Biochemist: What are the target and the starting design?

Structural biologist: The target is a DUF1257 domain-containing protein from Planctomycetota: MSHLVTIQTQVKDAAAIHHACERLQLAAPRQGTARLFNRECTGWLVALPEWKYPLVCQTETGTVQYDNFLGHWGDPQRLDAFLQHYAVAKATLEARRQGHSVQEFQESSGAIRLVIGVSS

The binder is a nanobody: QVQLQESGGGLEQPGGSLRLSCATSGVIFSKIDMGWYRQAPGKQRELVATFSSALFMVYADFVEGRFTISRDNAKNTVYLQMNGLRPEDTAVYYCHARDRSADDDRPRNYWGQGTQVTVSS

Each chain is numbered sequentially, without antibody numbering. All structures and outcomes here are computed, not measured. The binder's CDR2 lies along a target strand, with L55, M57, Y59 and framework D61 making backbone hydrogen bonds to the target's I112, L114 and I116. The binder's F56 fills a hydrophobic patch, and R100 in CDR3 reaches the target's Q10.

Biochemist: The binder's V58 rests against the target's L114 and I116. Is V58F better, worse or a tie?

Structural biologist: Predicted to be much worse. No reliable pose emerges, perhaps because the ring crowds the paired strands.

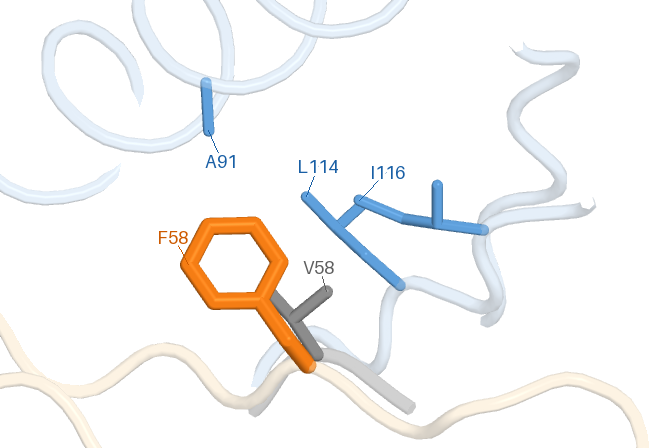
V58F beside target A91, L114 and I116, with the old side chain gray, the new one orange and the target's residues blue. These views use one predicted model apiece and draw its polar contacts as dashes; the discussion ignores those that don't recur across predictions.

Biochemist: Will V58G, at the same spot, let the binder engage more strongly?

Structural biologist: No, far less strongly in the prediction, with no dependable pose. Glycine probably leaves a gap and loosens the strand.

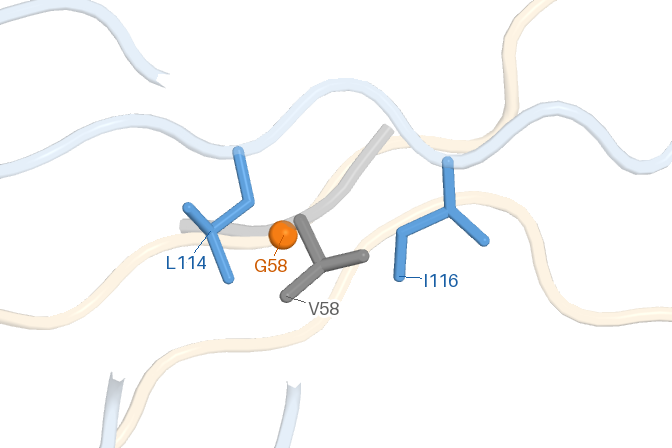
V58G beside target L114 and I116.

Biochemist: D104 in CDR3 has no steady target contact. True or false: D104T strengthens binding.

Structural biologist: False; predicted binding is essentially unchanged. Threonine only grazes the target's K12.

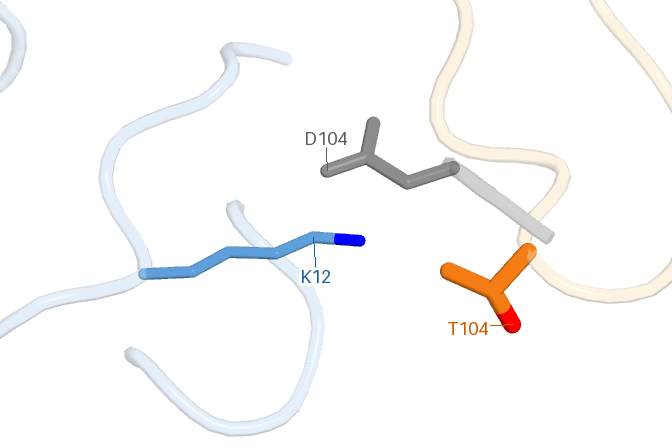
D104T near target K12, with the old binder laid onto the new pose.

Biochemist: D99 and A102 in CDR3 also lack steady contacts. What's the likely effect of D99T+A102N?

Structural biologist: Likely no real change. Neither new residue engages the target, though the binder's M57 now touches target E107. The starting design remains the running best.

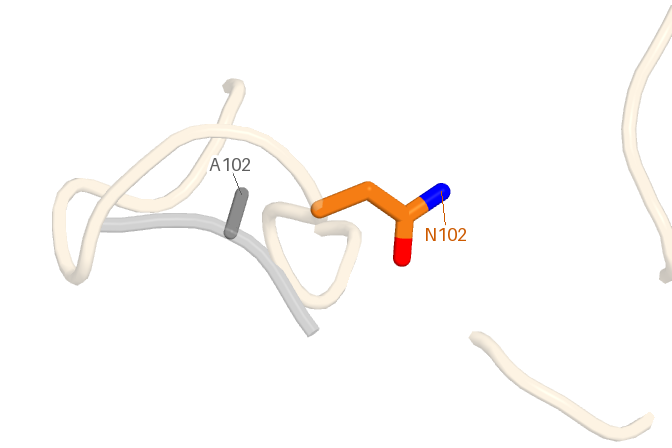
A102N, with the old binder laid onto the new pose and no target residue close enough to draw.

Biochemist: Besides pairing with the strand, L55 touches target A111 and bonds to Q84 through backbone, while Y59 lies against R113. What's the effect of L55N+Y59L?

Structural biologist: Positive, as predicted, making this the running best. Both positions keep their contacts and M57 loses target A111, so the contacts don't explain the gain, and neither substitution can take sole credit.

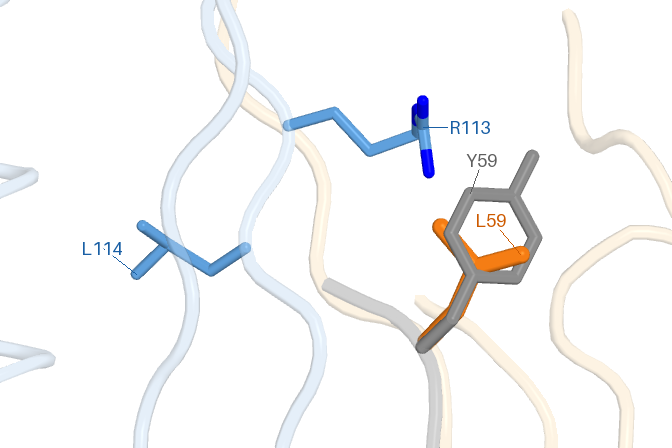
Y59L beside target R113 and L114.

Biochemist: N55 now holds the target's Q84, A111 and I112. Is N55V predicted to bind more strongly?

Structural biologist: No, it appears to bind far more weakly, without a convincing pose. Valine branches close to the backbone, which may not suit the shape needed here.

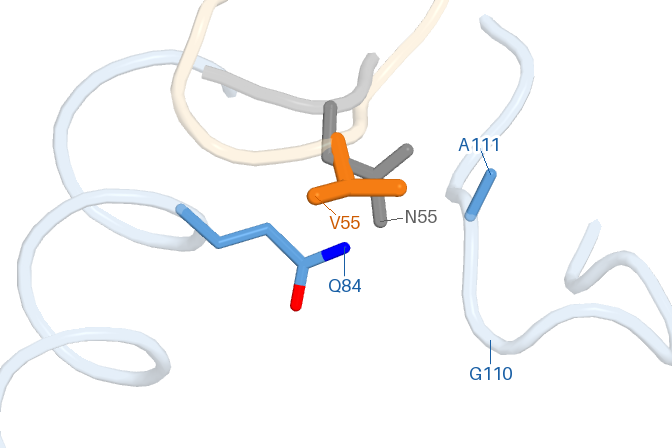
N55V beside target Q84, G110 and A111.

Biochemist: N55E+L59N changes that position and the leucine against target R113. Better, worse or tie?

Structural biologist: Much worse, by prediction. The backbone bonds survive, but side-chain packing against A111 and R113 disappears, suggesting that strand pairing alone isn't enough.

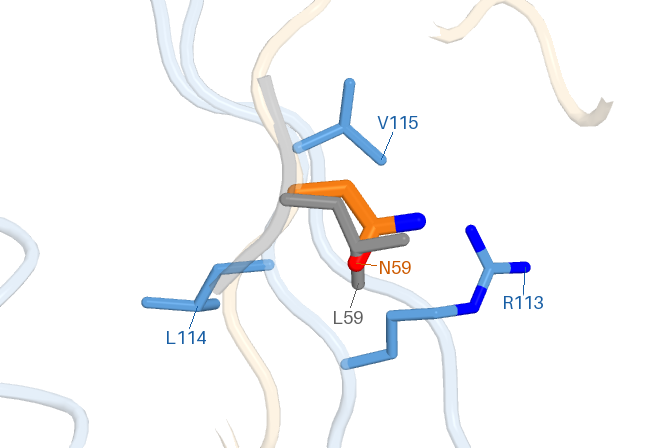
L59N beside target R113, L114 and V115.

Biochemist: F56 contacts target A87, V88, A91, I112 and L114, R100 bonds to Q10, and R108 has no steady partner. Will F56N+R100S+R108E engage more strongly?

Structural biologist: No, less strongly in the model. N56 hydrogen-bonds to target Q84 but keeps only V88 from the patch. S100 touches Q10 without the bond, and E108 stays free. Lost hydrophobic burial is a plausible cause, though the substitutions aren't separated.

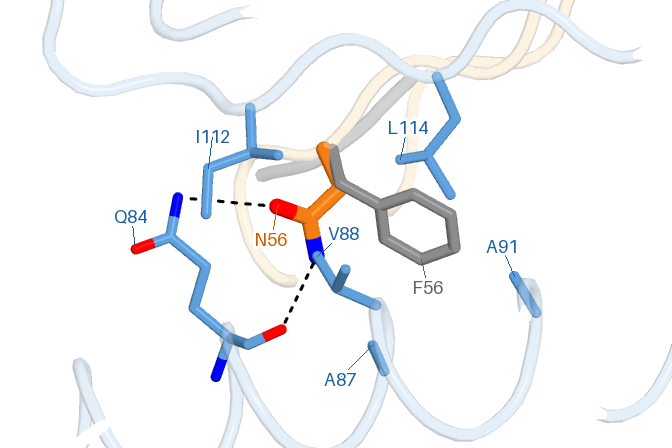
F56N beside target Q84, A87, V88, A91, I112 and L114.

Biochemist: L59 lies against target R113 and pairs with L114 and I116. True or false: L59P strengthens binding.

Structural biologist: False; predicted binding gets far weaker. P59 still touches R113, but its backbone bonds vanish, and the binder's D61 releases I116 and G117. Proline has no amide hydrogen to donate, so it probably unzips this end, despite a new salt bridge from binder D105 to target K12.

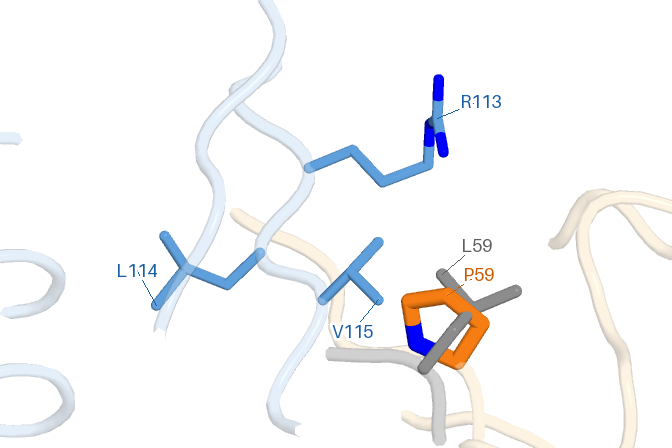
L59P beside target R113, L114 and V115.

Biochemist: M57 pairs with target I112 and L114 and touches R113, N55 sits by A111, and R100 holds Q10. What's the likely effect of N55G+M57A+R100S?

Structural biologist: Likely a large loss in binding, with no settled pose. Trimming all these side chains may remove too much support.

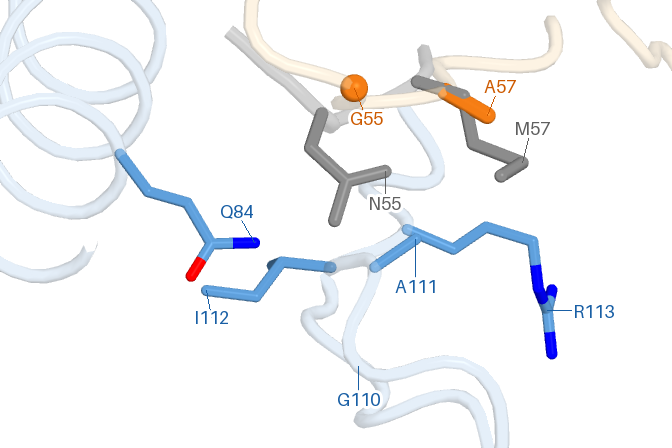
M57A and N55G near target Q84, G110, A111, I112 and R113, with the mutant laid onto the earlier design's pose.

Biochemist: N55A+F56D+R100F alters the residues at target A111, the hydrophobic patch and Q10. Its effect?

Structural biologist: Negative, and heavily so in the prediction. No trustworthy pose forms. Burying aspartate in a nonpolar patch should be costly, though the other substitutions may contribute.

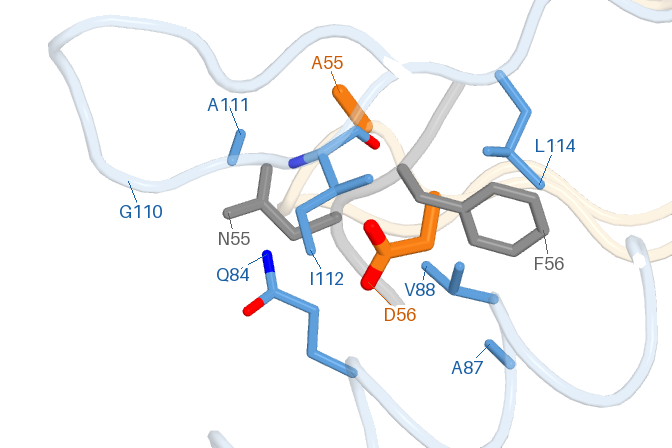
F56D and N55A beside target Q84, A87, V88, G110, A111, I112 and L114.

Biochemist: M57 and L59 both lean on target R113. Is M57T+L59K predicted to bind more strongly?

Structural biologist: No, it appears far weaker, and its placement is uncertain. Lysine may repel the arginine, and threonine may be too short to cover it.

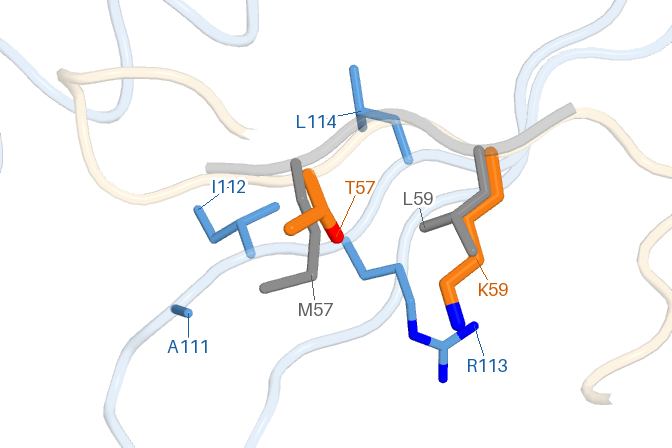
M57T and L59K beside target A111, I112, R113 and L114.

Biochemist: A54 brushes target L83, Q84 and A87, while N55 and L59 pair with the strand. Is A54G+N55I+L59Y better, worse or a tie?

Structural biologist: Predicted to be much worse. The pose shifts, G54 loses contact, and I55 rests on Q84 without its backbone bonds. Y59 keeps the pairing, and binder R100 gains a salt bridge to target E94. Isoleucine branches like valine, so position 55 is a suspect.

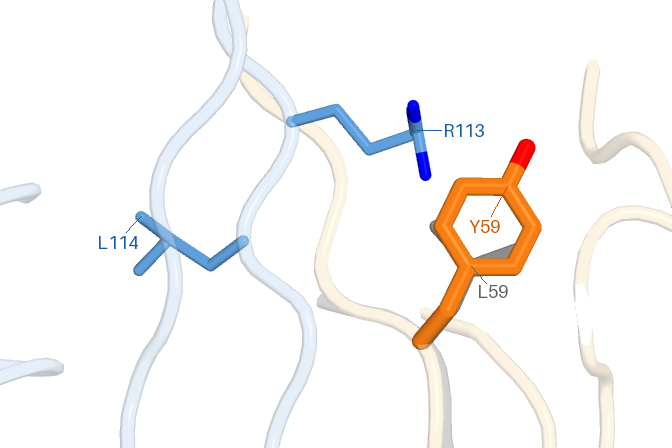
L59Y beside target R113 and L114.

Biochemist: L59 covers target R113, R100 bonds to Q10, and D104 is free. Will L59M+R100A+D104Y engage more strongly?

Structural biologist: Yes, more strongly in the model, and it becomes the running best. M59 preserves leucine's contacts. A100 only skims Q10, but Y104 settles against it, and binder D105 forms a salt bridge with target K12. That rearrangement may help, though no substitution is isolated.

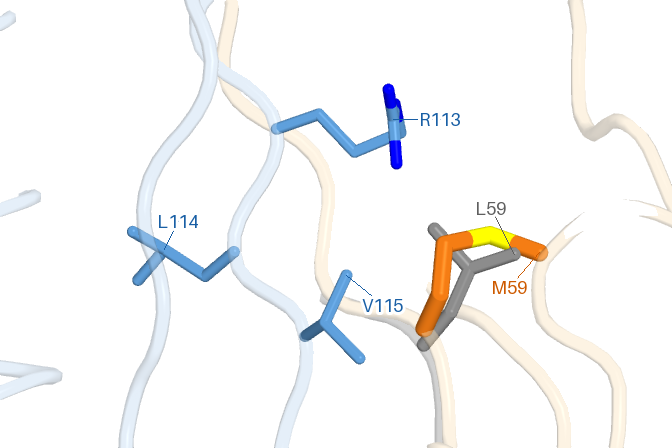
L59M beside target R113, L114 and V115.

Biochemist: F56 fills the patch, and M57 and M59 flank target R113. True or false: F56W+M57N+M59V strengthens binding.

Structural biologist: False; predicted binding gets much weaker. All keep their contacts, but the binder's V58 loses target L114. Tryptophan might wedge the surfaces apart, though the contacts explain little of so large a drop.

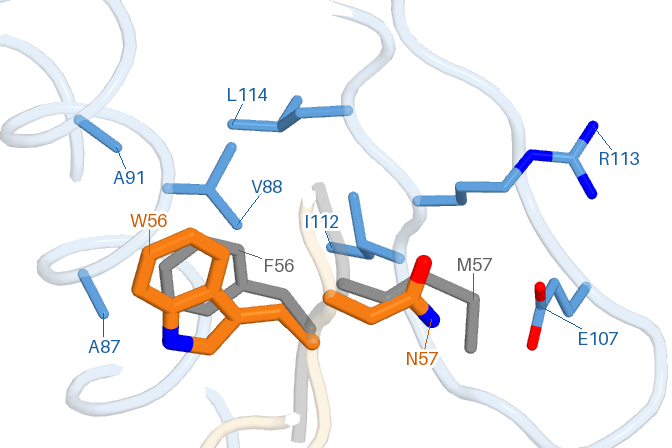
F56W and M57N beside target A87, V88, A91, E107, I112, R113 and L114.

Biochemist: What's the likely effect of F56Q alone, in that patch around target V88 and L114?

Structural biologist: Likely a large loss in binding, with no credible pose. A polar amide presumably replaces the buried ring poorly.

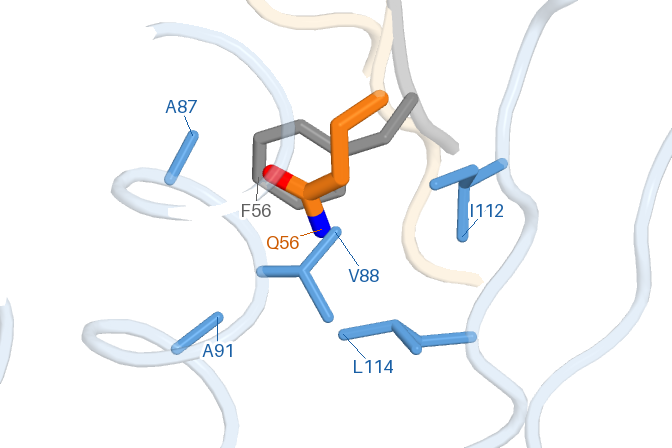
F56Q beside target A87, V88, A91, I112 and L114.

Biochemist: And F56V, replacing the same ring?

Structural biologist: Positive, by a large predicted margin, so it becomes the running best. V56 keeps target A87, V88 and L114, gives up A91 and I112, and adds Q84. The binder's D33 and R98 now hydrogen-bond to target Q10, while the D105 salt bridge goes. A compact hydrophobic residue may let the binder seat more closely.

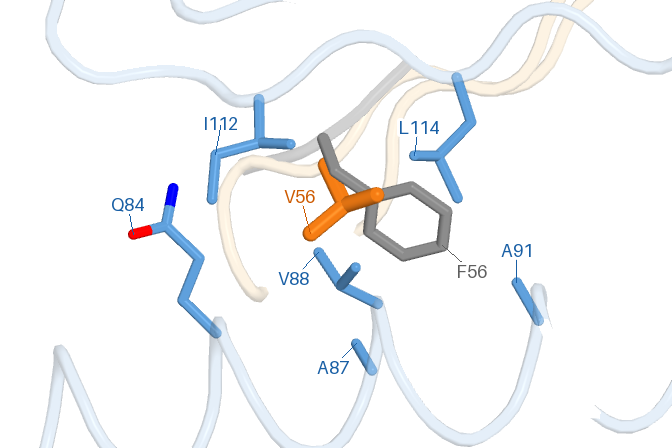
F56V beside target Q84, A87, V88, A91, I112 and L114.

Biochemist: Which design is best overall?

Structural biologist: That one, carrying L55N+F56V+Y59M+R100A+D104Y: QVQLQESGGGLEQPGGSLRLSCATSGVIFSKIDMGWYRQAPGKQRELVATFSSANVMVMADFVEGRFTISRDNAKNTVYLQMNGLRPEDTAVYYCHARDASADYDRPRNYWGQGTQVTVSS

It is predicted to bind far better than the start, with a confident interface. Its framework E64 also forms a salt bridge with target R113, and Y104 now rests on target Q8.

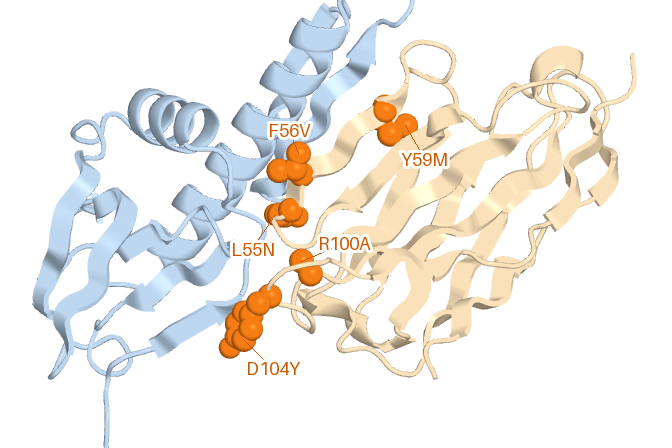
The final complex, with the target pale blue, the binder pale orange and side chains that differ from the start as orange spheres.

Biochemist: So what does this target want from a binder?

Structural biologist: The predictions favor an unbroken backbone pairing from binder positions 55, 57, 59 and 61 to target I112, L114 and I116. They favor valine at 56 for the hydrophobic patch and valine at 58, where both phenylalanine and glycine fare badly. Against target R113 they favor methionine at 57 and a long, uncharged side chain such as methionine or leucine at 59. Asparagine suits 55, and CDR3 appears more tolerant of change. They disfavor valine at 55, proline at 59 and polar residues at 56, although among those polar residues only glutamine appears as a lone substitution.